Q: The target is a DUF664 domain-containing protein from Paenibacillaceae, and the stretch used here may be only one domain of it. Target sequence: MQTLKRMIEHQIWADQLLLAALRANGGKPADAVKLMRHLATAEQVWVTRLNGESSAHLQLWSDEADLNALEELLASNEASYRAYMDSLTEEKLDEMIAYANQSGTPFSTSVRDILSQVVLHGQYHRGQINRALKEAGGTPQALDYILYSRMQQA
The binder is a minibinder, a single chain of 71 residues. Starting binder sequence: GLSAFDMMARLERVYQEKGEEEAKKLAKEYVEYIEENGLLDDDFIEFKQKAKQALESYDNGGPYDFEDIFQ

Folding the sequences together gives this model.
Amino acid sequence: MQTLKRMIEHQIWADQLLLAALRANGGKPADAVKLMRHLATAEQVWVTRLNGESSAHLQLWSDEADLNALEELLASNEASYRAYMDSLTEEKLDEMIAYANQSGTPFSTSVRDILSQVVLHGQYHRGQINRALKEAGGTPQALDYILYSRMQQA
Amino acid sequence: GLSAFDMMARLERVYQEKGEEEAKKLAKEYVEYIEENGLLDDDFIEFKQKAKQALESYDNGGPYDFEDIFQ
């Protein structure tokens, strides 16, 4: 339980660092903003499913690069994940969540595996965003979990 | 030119508006375009691999749905 809570808090911290870096680079490159929007929408999809709601209306990919919309989505995700983690018990980690994809294909996935997916998927894309920032002359962010962990001990 | 992320956005729009069969056709066309033009950027390589895995796995009874391409 504790490790997953820390990984979700790392996600919130890392997302804010990257949002600030994208703003500092004037929202460029546009592809980095699109990747960040994809990452943020994937976070929304999974917490929507965790809450027993349909995610079928959400588009994971967009050709828009809107930093203000992205900031609003990330703030909403932060609130949703904190509320979910605050209510989470050890017994619920192995509970199966039923959801369907857009075509109606049913899936059943544990809370533990959904939370693992969202944090691992996020870190994968944060690497891509950092690379795009660096290539465009922006400042890549140090996002390793161990850095977050050390900062909590200070 | 059309980026790999623009391909993904257009593919998802076709999937939502016209369904899986039309999206599969477009995915195959994008893979062919990437290969024919030798697009070796990491984002195009990733698009191609995700598309091939989704198309191949679905056609052969593998563990992926076509929709998994959008992860």
What does the site on the target look like?

A: It is mostly helical, with loops and a little strand. One helical part offers Asp31, Lys34, Leu35, His38, Ala42, Trp46 and Arg49; another offers His121, Tyr124, His125, Gln128, Arg131 and Glu135. Between them lie a loop running from Ala56 to Asp63, with Leu60 and Trp61 in it, and a strand and loop around Asn101, Gln102 and Ser103. So the surface mixes greasy, aromatic and charged patches. Both the structures and the verdicts discussed here are computed; none of them has been measured.

Q: Take Gln71Trp, at the binder's last residue, in a loop. If the binder carries it, does binding to the target get stronger?

A: Yes, it is predicted to get stronger than in the starting design. Gln71 offers only its backbone, which hydrogen-bonds to the target's His38 and His121. Trp71 keeps those bonds, adds one to His125, and lays its side chain against Ala42, Trp46 and Leu60. The likely reason is that a large aromatic side chain covers nonpolar surface that glutamine leaves open. The running best now carries Trp71.

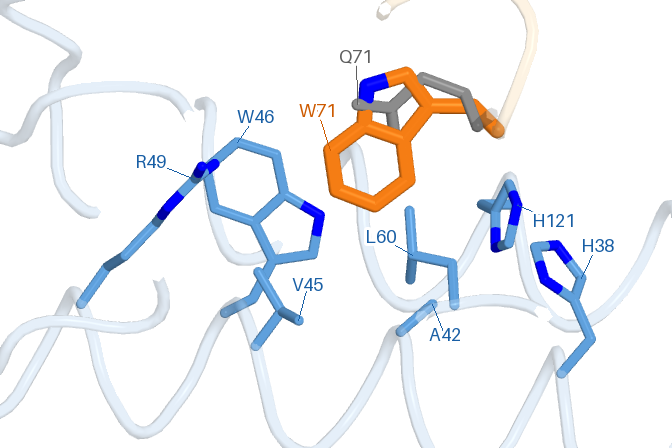
Gln71Trp on the binder, with the old side chain in gray, the new one in orange and target residues including His38, Ala42, Trp46, Leu60 and His121 in blue. Dashes in these pictures mark polar contacts in a single prediction; the text follows the consensus of the predictions, so the two can differ.

Q: Imagine a version that differs from the running best only by Glu12Val, in the middle of helix 1. How does its affinity for the target compare?

A: Lower affinity than the reference, by a large margin, according to the prediction. Glu12 rests on the target's Gln59 and Leu60, and its side chain hydrogen-bonds to the backbone of Leu60 and Trp61. With Val12 the model no longer settles on a way for the binder to dock. Valine's side chain cannot hydrogen-bond, which probably explains the loss. The running best keeps Glu12.

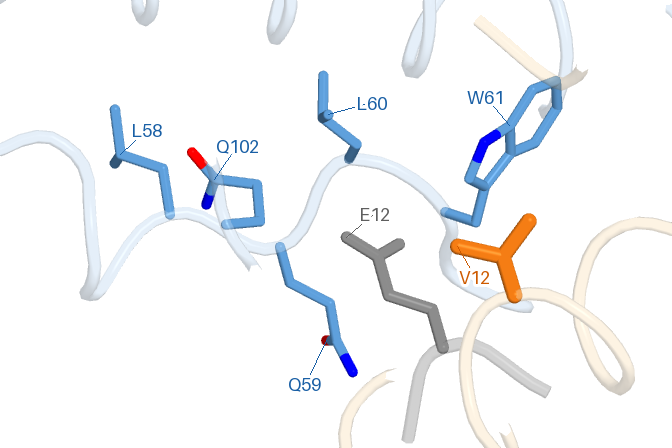
Glu12Val on the binder, beside the target's Leu58, Gln59, Leu60, Trp61 and Gln102.

Q: Now three mutations together: Ala9Gly and Tyr15Trp, both on helix 1, and Trp71Gln, which restores the original residue at the end of the chain. Is this binder better or worse at binding the target?

A: Worse, and by a large predicted margin. Ala9 packs against the target's Trp61, Ser62 and Asp63, whereas Gly9 only grazes Gln59 and Trp61. Trp15 still sits on Gln102, as Tyr15 does. Gln71 loses the firm contacts of Trp71 and keeps only light touches around His38 and His121. Elsewhere, Glu67 gains a salt bridge with Arg49 but gives up its contacts with Gln102. The loss of the big aromatic at 71 probably contributes, though the variant cannot separate it from the change at 9. The running best is unchanged.

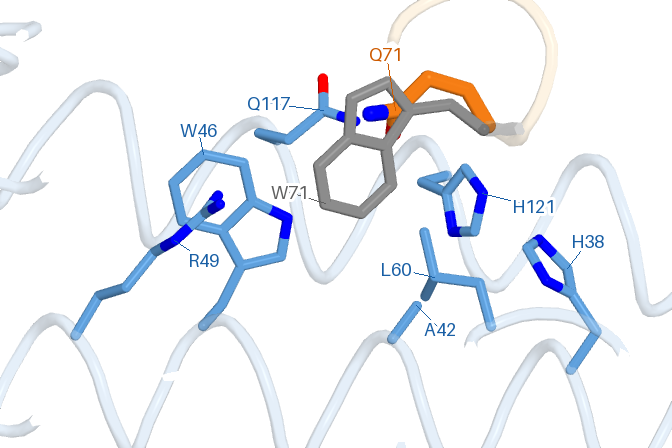
Trp71Gln on the binder, near the target's His38, Ala42, Trp46, Leu60, Gln117 and His121.

Q: Evaluate Leu2Met, Tyr15Trp and Asp42Phe together. Residue 2 is in the leading loop, 15 on helix 1 and 42 on helix 3.

A: Affinity increases, the prediction says. Tyr15 packs on the target's Gln102; Trp15 reaches Asn101 as well and hydrogen-bonds to Ser103. Asp42 gives up a salt bridge with Arg131, and Phe42 only brushes Tyr124 and Gln128. Residue 2 makes no steady contact either way. Around them, Glu67 now pairs with Arg49, and Asp65 packs on Phe107. The broader aromatic surface of Trp15 may help, but the three mutations arrive together and none can be credited alone. All three join the running best.

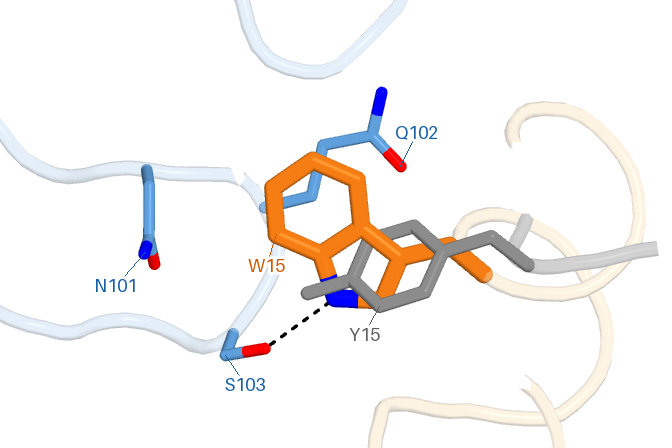
Tyr15Trp on the binder, facing the target's Asn101, Gln102 and Ser103.

Q: What does Glu67Arg, on helix 4, do to the binding of this updated binder?

A: It impairs binding severely, as modelled. Glu67 forms a salt bridge with the target's Arg49 and packs on Asn101. Arg67 makes plenty of contacts of its own: hydrogen bonds to Gln102 and to the backbone of Ser55 and Leu58, and packing on Leu60. Meanwhile Trp15 loses its hold on Asn101 and Ser103. A plausible reason is charge, since arginine cannot pair with Arg49 and would repel it. Glu67 stays in the running best.

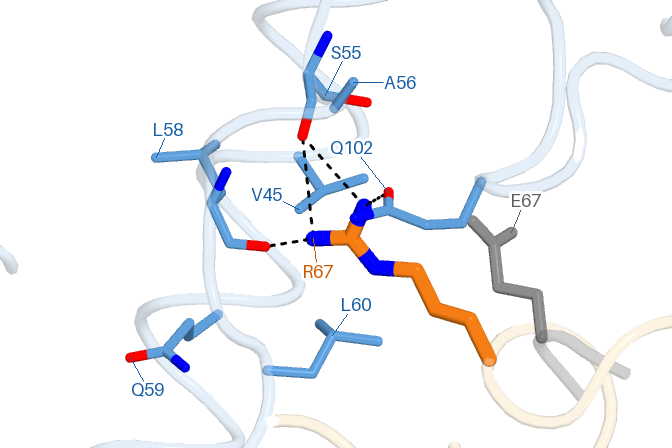
Glu67Arg on the binder, among the target's Ser55, Leu58, Gln59, Leu60 and Gln102.

Q: Do Asp6Gln on helix 1, with Asp43Ile and Asp59Glu on helix 3, do anything to binding at all?

A: Yes, together they are predicted to strengthen it. Asp6 holds a salt bridge with the target's Lys34; Gln6 instead packs on Asp63 and hydrogen-bonds to it. Asp43 merely touches Gln128, while Ile43 packs on Asp31. Residue 59 has no steady contact before or after. Nearby, Ser3 also bonds to Asp63, and Phe5 packs on Lys34. One possible factor is that neutral glutamine suits acidic Asp63 better than another acid does, but the gain belongs to the set. The running best takes on all three.

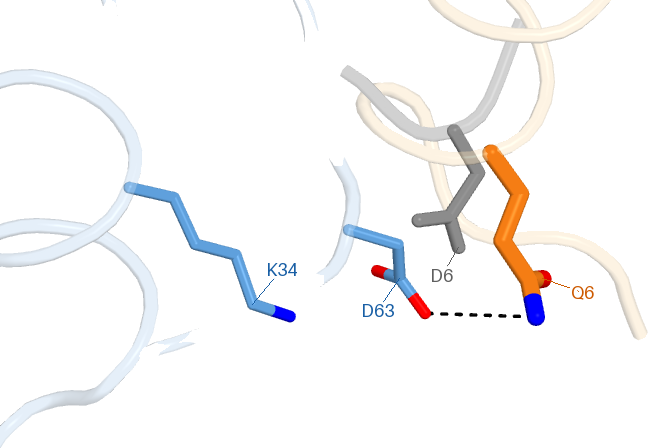
Asp6Gln on the binder, between the target's Lys34 and Asp63.

Q: If the binder carries Ala9Gly on helix 1, Phe42Tyr on helix 3 and Glu67Leu on helix 4, does its binding get stronger?

A: No, it is predicted to weaken greatly, with no dependable docked arrangement left. In the running best, Ala9 packs on the target's Trp61, Phe42 on Gln128 and Arg131, and Glu67 pairs with Arg49 while touching Asn101. Leucine has no charge to offer Arg49, which may be part of the trouble, but the variant does not say which mutation does the damage. None is kept.

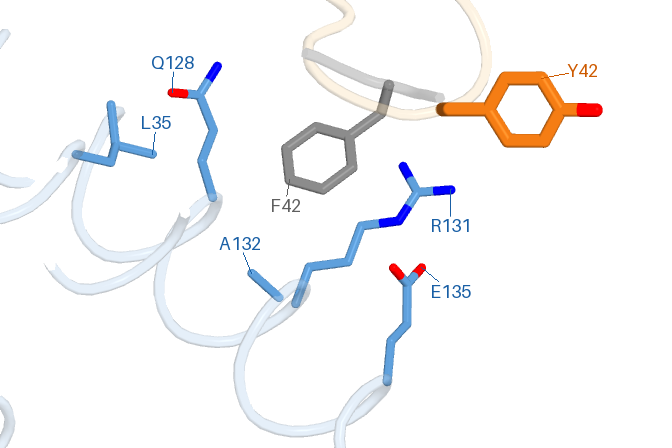
Phe42Tyr on the binder, near the target's Leu35, Gln128, Arg131, Ala132 and Glu135.

Q: Imagine a version that differs from the running best by Glu32Lys on helix 2, Ala51Met on helix 3 and Ile69Val on helix 4. How does its affinity compare?

A: Comparable affinity, roughly unchanged in the prediction. None of the three positions has a steady contact with the target, before or after, which probably explains the flat result even though one mutation reverses a charge. Ala9 loses its packing on Trp61, and binder Asp41 no longer sits close to the like-charged Glu135. The running best stands.

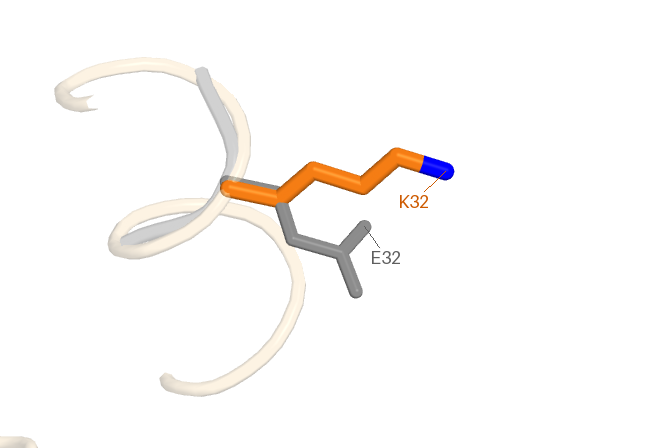
Glu32Lys on the binder, with no target residue close enough to be drawn.

Q: What about Lys18Glu on helix 1, Glu32Lys on helix 2 and Leu40Thr in a loop: better or worse at binding the target?

A: Neither better nor worse, as predicted. Again, all three residues lie clear of the target both before and after, so swapped charges and a more polar residue 40 probably have little there to act on. The one shift of note is Ile43, which moves its packing from Asp31 to Leu35. The running best does not change.

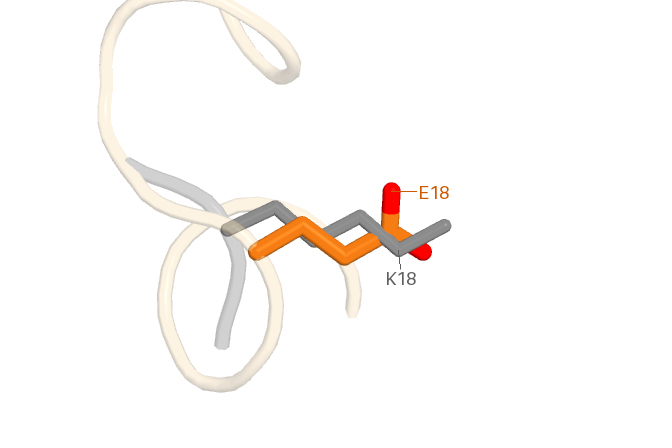
Lys18Glu on the binder, with no target residue close enough to be drawn.

Q: Evaluate Arg10Lys on helix 1, Ile45Gln on helix 3 and Gly62Glu in a loop, taken together.

A: Affinity decreases sharply in the prediction, and the docked arrangement is lost. The contacts do not explain it, because none of these residues steadily touches the target in the running best. Harm to the binder's own fold is possible, for instance from putting polar glutamine in place of greasy isoleucine, but nothing here confirms that. The running best keeps Arg10, Ile45 and Gly62.

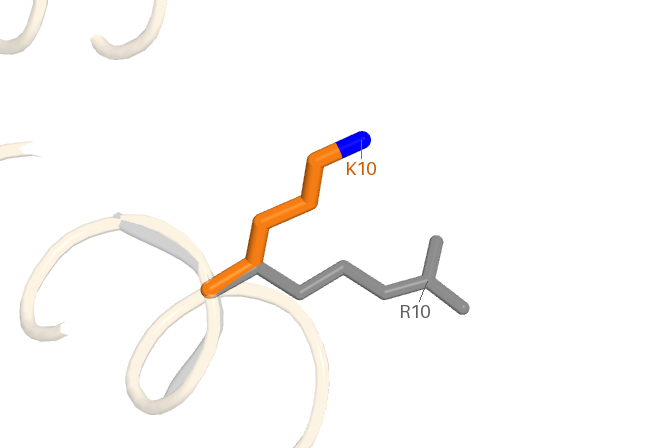
Arg10Lys on the binder, with the variant laid onto the earlier design's pose and no target residue close enough to be drawn.

Q: What does Gln53Val, on helix 3, do to binding?

A: It leaves predicted binding unchanged. Residue 53 is away from the target with either side chain, so trading a polar group for a greasy one probably matters little to the interface. Ser3 loses its hydrogen bond to Asp63 and Ala9 its packing on Trp61, without a visible cost. The running best keeps Gln53.

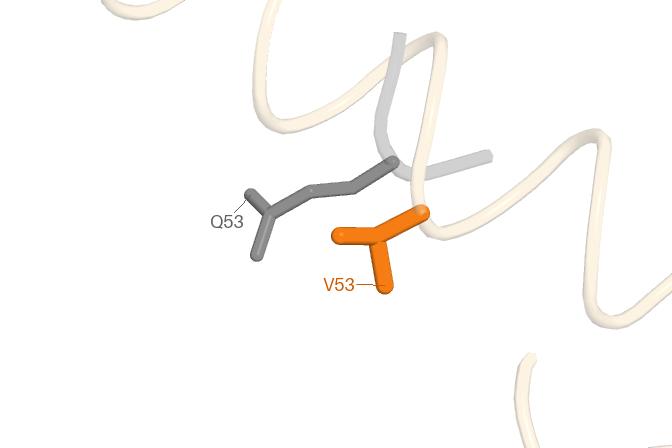
Gln53Val on the binder, with no target residue close enough to be drawn.

Q: Does Ala51Met, on helix 3 and this time alone, do anything to binding at all?

A: Not really; the prediction calls it neutral. Neither alanine nor the larger methionine has a steady contact with the target, the likely reason for the result. Glu67 gains a hydrogen bond to the backbone of Gln102, while the backbone of Trp71 loses its bond to His121. The running best keeps Ala51.

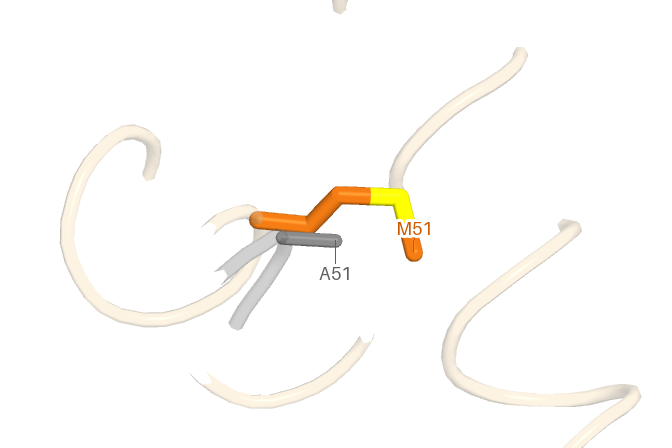
Ala51Met on the binder, with no target residue close enough to be drawn.

Q: If the binder carries Met8Tyr on helix 1, Asp65Ser in a loop and Glu67Gly on helix 4, does binding get stronger?

A: No, it is predicted to weaken by a wide margin. Tyr8 packs on the target's Trp61 just as Met8 does. Asp65, however, hydrogen-bonds to Asn101 and packs on Phe107, and Ser65 does neither steadily. Gly67 drops both the salt bridge with Arg49 and the packing on Asn101. Glycine has no side chain to replace them, a probable part of the loss, though the share due to each mutation is unknown. The running best is unchanged.

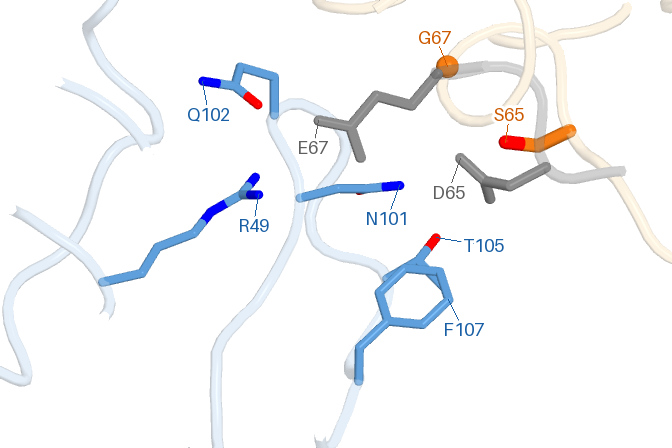
Glu67Gly and Asp65Ser on the binder, near the target's Arg49, Asn101, Gln102, Thr105 and Phe107.

Q: Imagine a version that differs from the running best only by Val31Ile, on helix 2. How does its affinity compare?

A: Comparable affinity, as far as the prediction can tell. Residue 31 does not steadily meet the target in either form, and the two side chains are both greasy and close in size, so little change is to be expected. Phe42 loses its packing on Arg131 and Ile43 its packing on Asp31, yet the verdict holds. The running best keeps Val31.

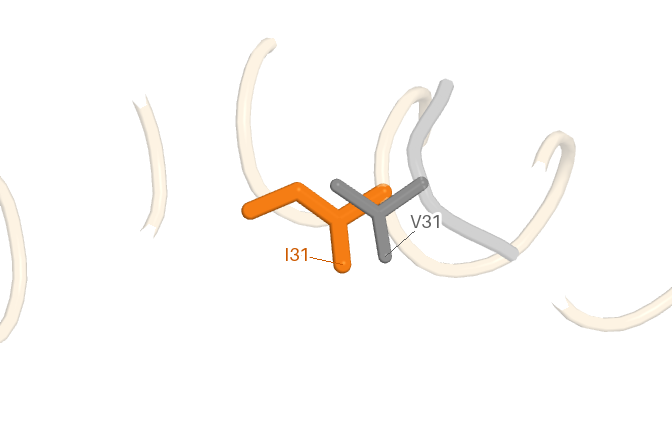
Val31Ile on the binder, with no target residue close enough to be drawn.

Q: Do Phe5Ala on helix 1, Glu20Asn on helix 2 and Phe70Tyr on helix 4 make the binder better or worse?

A: Worse, by a large predicted margin, and the binder's placement on the target becomes unreliable. Phe5 packs on Asp31, Lys34, Leu35, Trp61 and Asp63. Phe70 packs on Trp61 and bonds to it through its backbone, while Glu20 just touches Thr105. Alanine is far too small to fill phenylalanine's place, so Phe5Ala is a likely contributor, but the variant does not isolate it. The running best keeps all three original residues.

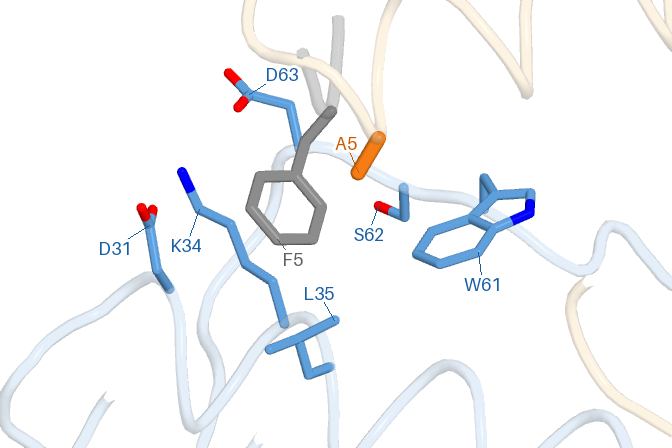
Phe5Ala on the binder, laid onto the earlier design's pose, near the target's Asp31, Lys34, Leu35, Trp61 and Asp63.

Q: Last, evaluate Leu40Thr by itself, in the loop before helix 3.

A: No discernible effect on predicted affinity. Neither leucine nor threonine at 40 steadily contacts the target, which probably accounts for it. The packing of Ala9 on Trp61 and of Ile43 on Asp31 disappears, again without a visible penalty. The running best keeps Leu40.

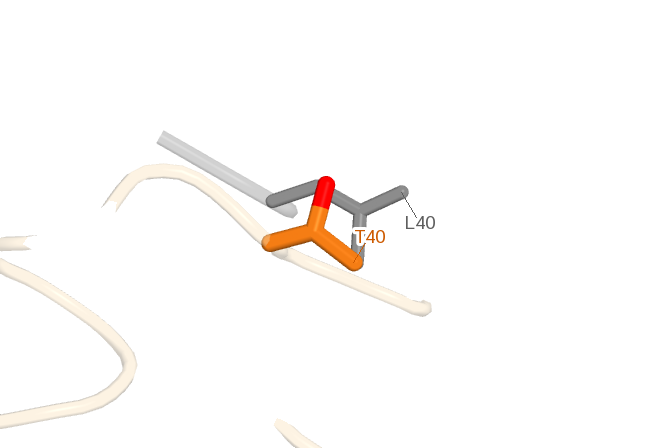
Leu40Thr on the binder, with no target residue close enough to be drawn.

Q: Which design finishes as the overall best?

A: The one carrying Leu2Met, Asp6Gln, Tyr15Trp, Asp42Phe, Asp43Ile, Asp59Glu and Gln71Trp. It is predicted to bind far better than the starting design, and its modelled interface is a confident one. Final binder sequence: GMSAFQMMARLERVWQEKGEEEAKKLAKEYVEYIEENGLLDFIFIEFKQKAKQALESYENGGPYDFEDIFW

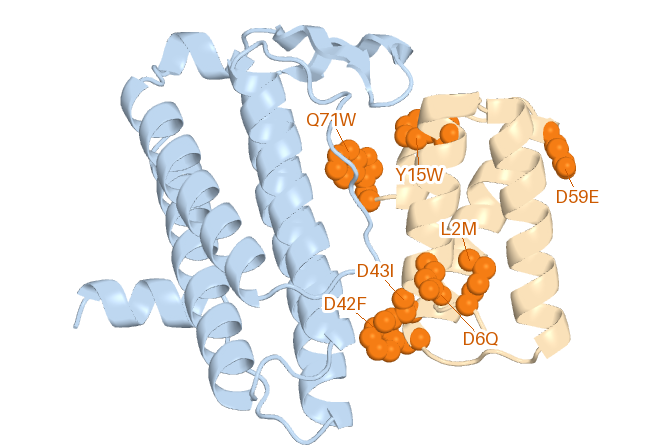
The whole final complex, with the target in pale blue, the binder in pale orange and the side chains that differ from the start shown as orange spheres.

Q: What, then, does this target want from a binder?

A: The predictions favor a large aromatic at 71, against Ala42, Trp46 and Leu60; the gain from Gln71Trp alone is the clearest evidence. They favor glutamate at 12, whose side chain bonds to the backbone of Leu60 and Trp61, and valine alone is costly there. They also favor glutamate at 67, facing Arg49: arginine alone is far worse, and leucine and glycine appear only in sets that fail.

Other preferences are less certain. Phe5 and Phe70 pack around Trp61, and Asp65 meets Asn101 and Phe107, but each is changed only alongside other residues. Trp15, Phe42, Gln6 and Ile43 arrive in sets that help, so their separate worth is unknown. Glycine at 9 appears in two poor sets, yet Ala9's contact with Trp61 also vanishes in several neutral variants, so its importance stays open.

What to avoid, on these predictions, is losing the acid at 67 or the hydrogen-bonding side chain at 12, and shrinking the aromatic at 71. Positions that stay clear of the target, such as 31, 40, 51 and 53, tolerate the single changes tried. Distance from the target is no guarantee of safety, though, as the combined change at 10, 45 and 62 shows.